Mutating a nanobody against a Streptomyces acyl carrier protein

The target is an acyl carrier protein from an unclassified Streptomyces: MNDPGGFDPSALEVDEVKVNVYSAIHTVCDVRVELTESIRFEEDLQTDESVKRKVLREVGERLNISFNDSQEKDVRTVGDMVEAAKALQGR

The starting binder is a nanobody of 117 residues: QVQLQESGGGLVQPGGSLRLSCAASGSILNALFVGWYRQAPGKQREPVAISAPGDDINYAEPVKGRFTISRDNAQNKVYLQMNSLKPEDTAVYYCWLRYSLDEPDSWGQGTQVTVSS

Modelled complex:
Amino acid sequence: MNDPGGFDPSALEVDEVKVNVYSAIHTVCDVRVELTESIRFEEDLQTDESVKRKVLREVGERLNISFNDSQEKDVRTVGDMVEAAKALQGR
Amino acid sequence: QVQLQESGGGLVQPGGSLRLSCAASGSILNALFVGWYRQAPGKQREPVAISAPGDDINYAEPVKGRFTISRDNAQNKVYLQMNSLKPEDTAVYYCWLRYSLDEPDSWGQGTQVTVSS
């Protein structure tokens, strides 16, 4: 009855970028608040730039994209990261 | 691993309503997904309603407009309100939770819903 471990985001039109961003945050950070698009990495997750860069690297690996330094500086919230990742996928 | 317990299933006539409840043994606040799957006799288990990240709620096409998923993070419960039930909705309904893509799914034991014409 168990799924094989990989979630298929197309099964119910799940937003693959959001799923991978949220999963990456869960993997890298000790998340103790409800994650929403407005959550700020520094203020709400109490991370520094080093941890945020690790999240961006994790997202990049999962989605096969690469963030540059300017994009890293522009990301402040979870929503910012979702939008930056979507832009890099060409959408 | 979080344990999930469903309740609220039963026998109902077509056009009727049921509300399924799922009690979690731990916090559901940061679960990546919470949702409901169902399995009808002779068929594969299929997703019914999924609460996905970013408050994205997704329904299988046959249940759109009739079923509503909701959650109570304070009580660690997930609900499925099922209205306008049809015989085709007859199945065992399973509560489902996944904390992250790097962790395994958690499933309830299932609750039977029977819609008898």

Numbering runs sequentially along each chain and follows no antibody scheme. Every structure and every effect on binding here is a computational prediction, and none is measured.

The site combines helices and loops. The target offers nonpolar surface at Phe7, Leu12, Val14, Val19 and Tyr22, alongside polar Ser23, acidic Glu13, Asp15 and Glu34, and basic Lys18 and Arg62. All three of the nanobody's binding loops, CDR1, CDR2 and CDR3, touch the target, as does framework Pro47. Each step mutates the parent, meaning the best design so far.

Step 1 pairs L29K in CDR1 with R98L in CDR3. Leu29 rests on target Val33 and Glu34, while Arg98 hydrogen bonds to the backbone of target Gly5. Together, these mutations are predicted to favor binding. Lys29 only grazes target Arg32, Val33 and Glu34, and Leu98 has no steady partner. A lysine may suit the neighborhood of acidic Glu34, but neither mutation can be credited alone. Both carry forward.

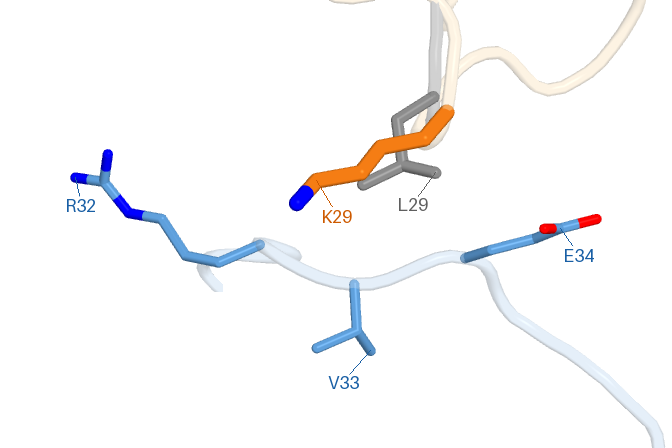
L29K beside target Arg32, Val33 and Glu34, with the old side chain gray, the new one orange and target residues blue. Dashes in these pictures mark polar contacts in a single prediction; the description keeps to bonds found in a majority of the models.

Step 2 combines D56G in CDR2 with L101F in CDR3. Asp56 forms a salt bridge with target Lys18, and Leu101 lies against target Val19 and Ser23, its backbone hydrogen bonding to the serine. The result is likely a far poorer binder than the parent, which stays. The variant cannot be placed reliably on the target. Losing the salt bridge and loosening CDR2 could be responsible, though this step cannot separate the mutations.

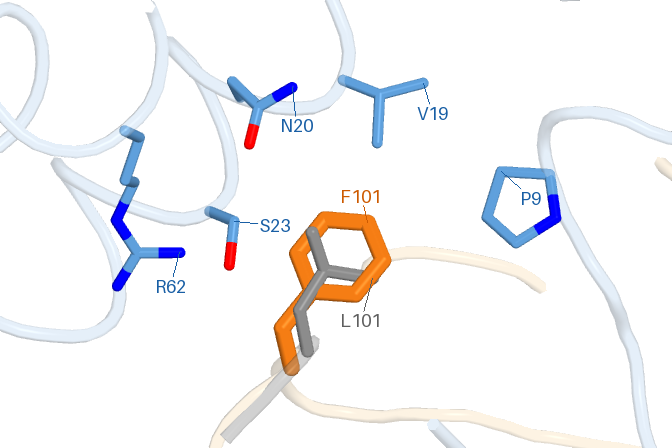
L101F, with the variant laid onto the earlier design's pose, near target Val19, Asn20 and Ser23.

Step 3 makes S100D in CDR3, where Ser100 brushes target Ser23, His26 and Thr27. This mutation is expected to yield a tighter binder, and it joins the parent. Asp100 hydrogen bonds to target Ser23, while the backbone of binder Leu101 gives up its bond there. A carboxylate is plausibly the better partner for that hydroxyl, even though bonds to target His26 and Thr27 also disappear.

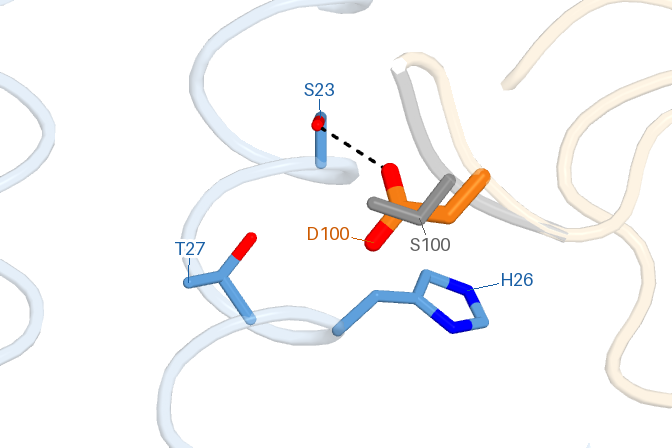
S100D with target Ser23, His26 and Thr27.

Step 4 brings P53A and Y59F into CDR2. Pro53 sits against target Val19 and Tyr22, and Tyr59 just reaches target Leu12. The variant's predicted affinity rises above the parent's, so both are kept. Ala53 retains Tyr22, and Phe59 remains marginal. Binder Leu32 and Ile50 gain packing on target Val19 and Phe7, respectively, and the backbone of binder Gly54 bonds to target Lys18, which loses its salt bridge. Repulsion between binder Asp55 and target Glu34 also eases. The loop may settle better, through either mutation or both.

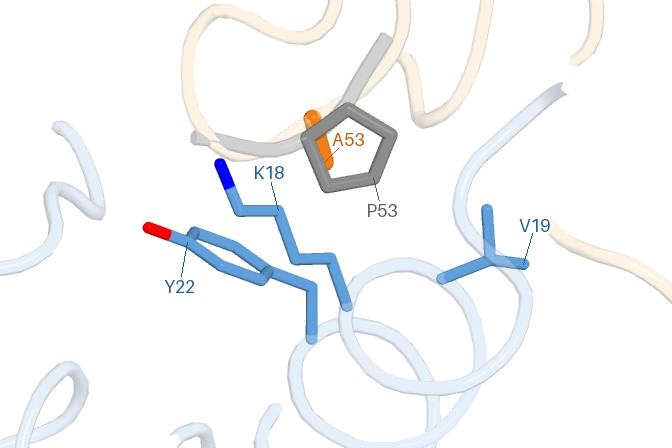
P53A with target Lys18, Val19 and Tyr22.

Step 5 is N58G, at a CDR2 residue that leans on target Leu12. The mutation is predicted to disfavor binding and is dropped. Gly58 scarcely reaches target Leu12 and Val14, and binder Phe33 loses Val14. A new salt bridge from binder Lys64 to target Glu13 apparently fails to repay the lost packing.

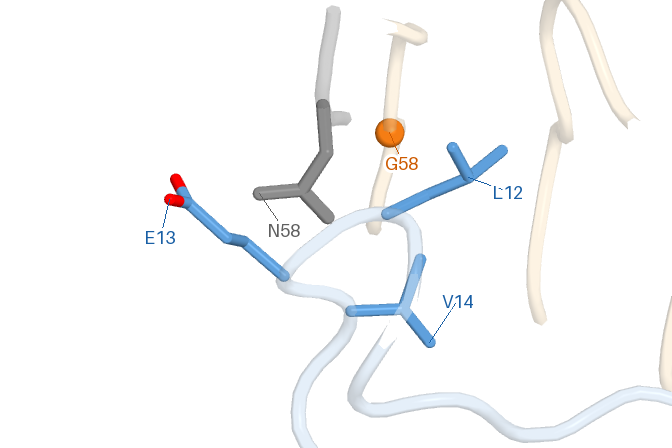
N58G with target Leu12, Glu13 and Val14.

Step 6 joins F33W in CDR1 to I50L in CDR2. Phe33 covers target Phe7, Val14 and Val19, and Ile50 meets target Phe7 and Leu12. The prediction is a much poorer binder, and the parent stands. Trp33 keeps the same partners, but Leu50 loses Phe7, the nanobody shifts, and binder Asp56 releases target Asp15. This hydrophobic patch seems sensitive to shape, although either mutation could be the cause.

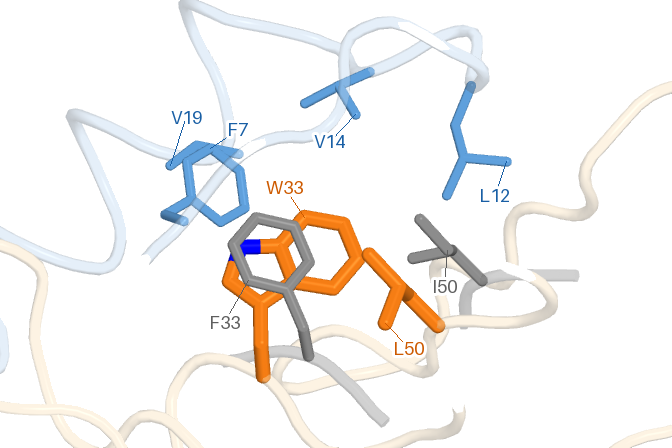
F33W and I50L with target Phe7, Leu12, Val14 and Val19.

Step 7 applies L101F alone to the leucine lying on target Val19 and Ser23. It is expected to yield a binder about equivalent to the parent, so leucine stays. Phe101 keeps both contacts, suggesting that a ring fits but adds little. This points toward D56G as the trouble in step 2, although the parent has since changed.

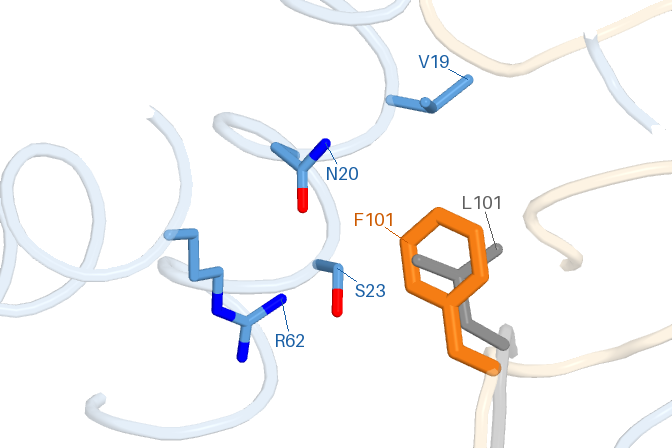
L101F with target Val19, Asn20, Ser23 and Arg62.

Step 8 makes N58D, placing a charge where Asn58 contacts target Leu12. The variant's computed affinity sinks far below the parent's, and it is set aside. Asp58 still meets Leu12 and hydrogen bonds to the backbone of target Glu13, but it lies near that residue's negative charge. Binder Asp55 also approaches target Glu34. Since asparagine and aspartate are so alike in shape, repulsion is the likely cost.

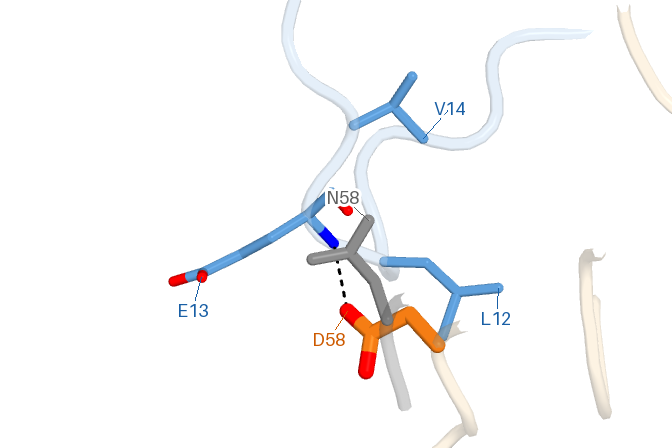
N58D with target Leu12, Glu13 and Val14.

Step 9 couples G54D and D56Y in CDR2. The Gly54 backbone bonds to target Lys18, while Asp56 rests on target Asp15 and bonds to its backbone. The pair is predicted to disfavor binding strongly, and neither is kept. Tyr56 preserves the Asp15 contacts and adds target Lys18 and Val19. Asp54 makes a backbone hydrogen bond to target Glu34, bringing like charges together. Binder Leu32, Phe33 and Ala53 each lose packing, which, with the repulsion, may outweigh the gains.

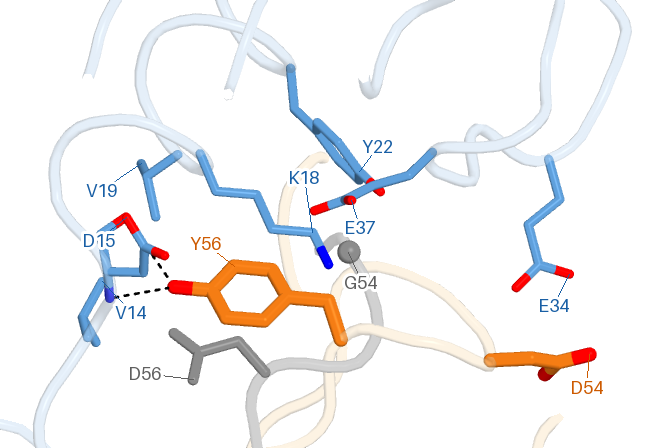
G54D and D56Y with target Asp15, Lys18, Val19 and Glu34.

Step 10 changes only the glycine bonded to target Lys18, through G54L. As modelled, this is likely a far poorer binder than the parent, which remains. Leu54 lies on target Glu34, and the backbone bond is gone, although binder Asp55 now pairs with Lys18. Even an uncharged side chain is costly here, so the loop may need glycine's small size or backbone freedom.

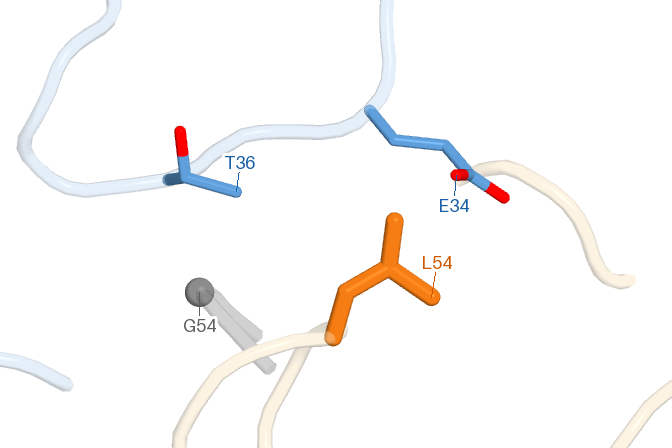
G54L, with the old binder laid onto the new pose, near target Glu34 and Thr36.

Step 11 is A53I, enlarging the CDR2 residue that touches target Tyr22. It is expected to yield a looser binder, so alanine stays. Ile53 still meets Tyr22, but binder Leu32 leaves target Val19. That contact appeared when alanine replaced proline, so a small residue may let the neighboring loop sit closer.

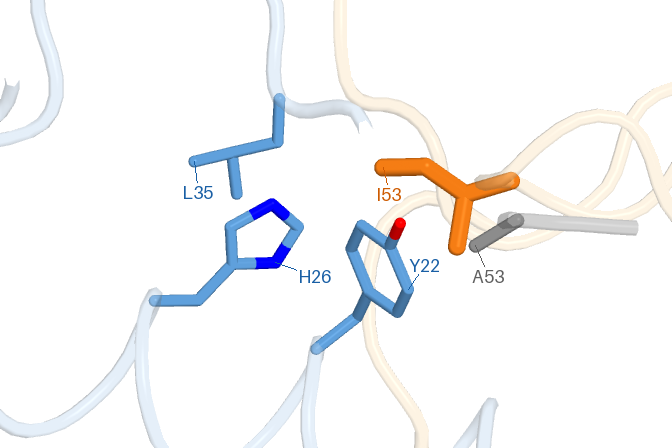
A53I with target Tyr22, His26 and Leu35.

Step 12 makes F59W, where Phe59 only skims target Leu12. Predicted affinity falls far below the parent's, and the mutation is discarded. Trp59 has no stable target contact. Binder Leu32 loses target Val19 and Ser23, and binder Ile50 loses target Phe7, while CDR2 gains polar contacts. The larger ring probably acts indirectly, by changing how the nanobody sits.

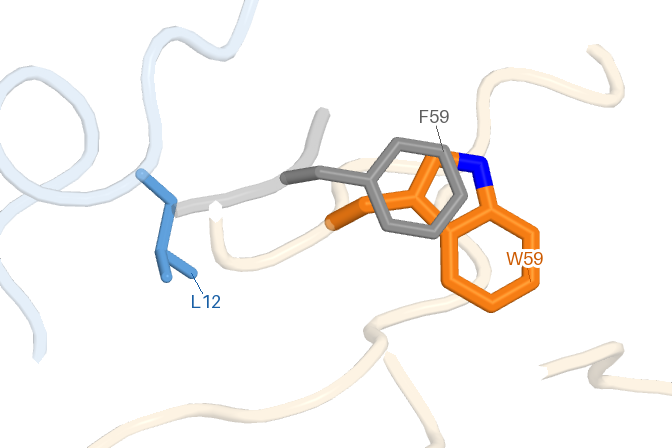
F59W with target Leu12.

Step 13 pairs L32T in CDR1 with I50T in CDR2. Leu32 contacts target Val19 and Ser23, and Ile50 contacts target Phe7 and Leu12. These mutations are computed to disfavor binding heavily, and the parent is retained. No dependable bound arrangement emerges. Smaller, more polar threonines presumably cover this surface poorly, though the share of each is unknown.

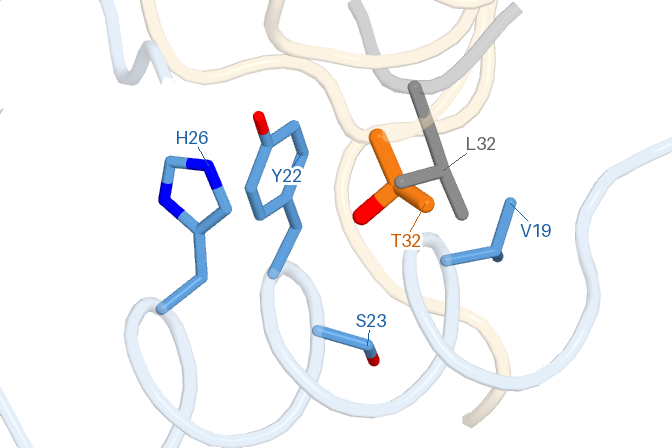
L32T with target Val19, Tyr22, Ser23 and His26.

Step 14 puts L98N and L101W into CDR3. Leu98 lightly touches target Gly5 and Phe7, and Leu101 rests on target Val19 and Ser23. The prediction is a much poorer binder than the parent, so neither carries forward. Asn98 finds no lasting partner. Trp101 spreads over target Pro9, Glu16, Val19 and Asn20 and hydrogen bonds to Asn20, but leaves Ser23. Binder Asn73 also loses its bond to target Glu34. The bulky indole may displace the loop, but L98N could contribute too.

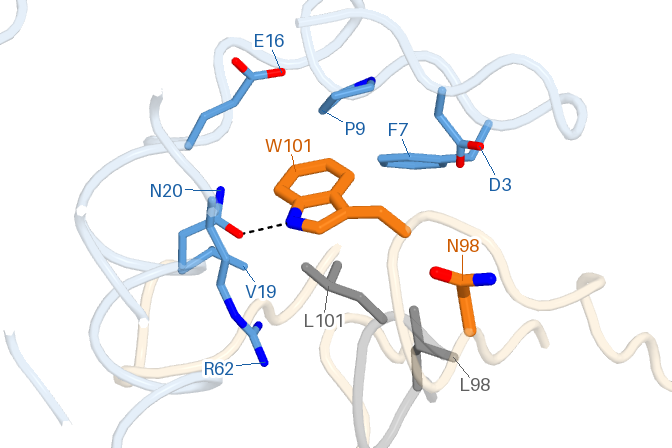
L98N and L101W with target Phe7, Pro9, Glu16, Val19 and Asn20.

Step 15 combines A52V and G54A in CDR2. Ala52 grazes target Val14, and the Gly54 backbone bonds to target Lys18. The pair is expected to yield a looser binder and is dropped. Val52 reaches target Val19 and Ala54 meets target Glu34, while binder Leu32, Phe33 and Asp56 lose contacts. Added bulk seems to rearrange the loop, consistent with the other replacements of Gly54.

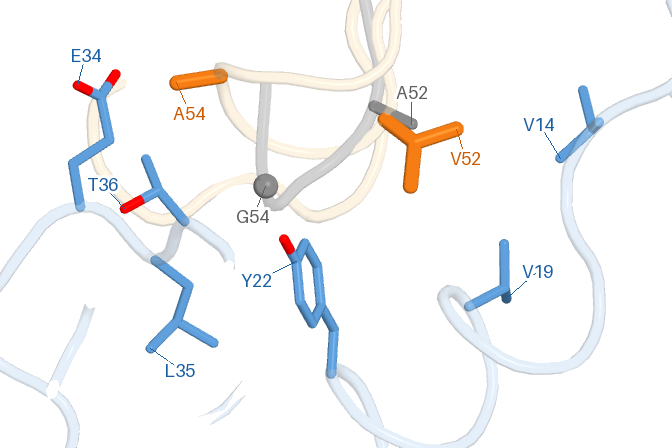
A52V and G54A, with the old binder laid onto the new pose, near target Val14, Val19, Tyr22 and Glu34.

Step 16 is L98R, restoring the original CDR3 residue where Leu98 brushes target Gly5 and Phe7. The variant's predicted affinity rises above the parent's, and arginine is kept. Arg98 has no steady target contact, and binder Leu32 loses target Val19, so the contacts do not explain the gain. The result does suggest that step 1 owed its improvement to L29K.

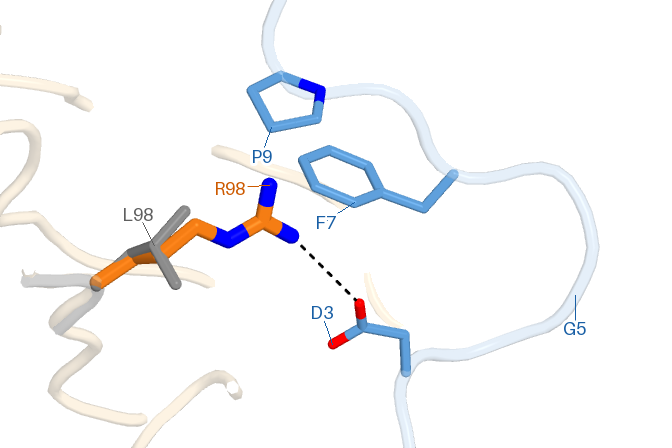
L98R with target Asp3, Gly5, Phe7 and Pro9.

This variant is the best design overall, carrying L29K, P53A, Y59F and S100D. It has a confidently modelled interface and is predicted to bind far better than the starting nanobody.

Its sequence is: QVQLQESGGGLVQPGGSLRLSCAASGSIKNALFVGWYRQAPGKQREPVAISAAGDDINFAEPVKGRFTISRDNAQNKVYLQMNSLKPEDTAVYYCWLRYDLDEPDSWGQGTQVTVSS

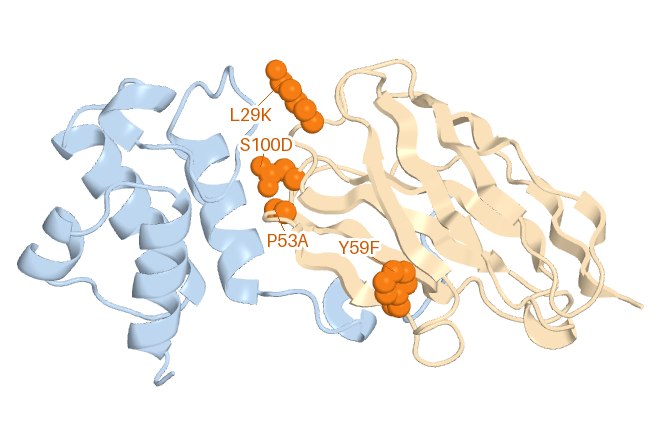
The whole final complex, with the target pale blue, the binder pale orange and the side chains that differ from the start as orange spheres.

For this target, the predictions favor closely fitted hydrophobic side chains. Binder Leu32, Phe33 and Leu101 cover target Val19, Tyr22 and Ser23, with phenylalanine tolerated at 101, while binder Pro47, Ile50 and a neutral Asn58 meet target Leu12. In CDR2 they favor small residues at 52 to 54, with Ala53 on target Tyr22 and especially Gly54 bonding to target Lys18, followed by Asp56 against target Asp15.

Around that core, the favored design sets Asp100 against target Ser23, and Lys29, Asn30 and framework Asn73 around target Glu34, with Asn30 also bonding to the backbone of target Val33 and Leu35. Arginine is preferred to leucine at binder position 98. The predictions argue against added bulk at binder positions 53, 54 and 59, against glycine or a negative charge at 58, and against the paired changes that reshape the hydrophobic core or make it polar. New contacts often accompany weaker predicted binding here, so each must be weighed against the packing it displaces.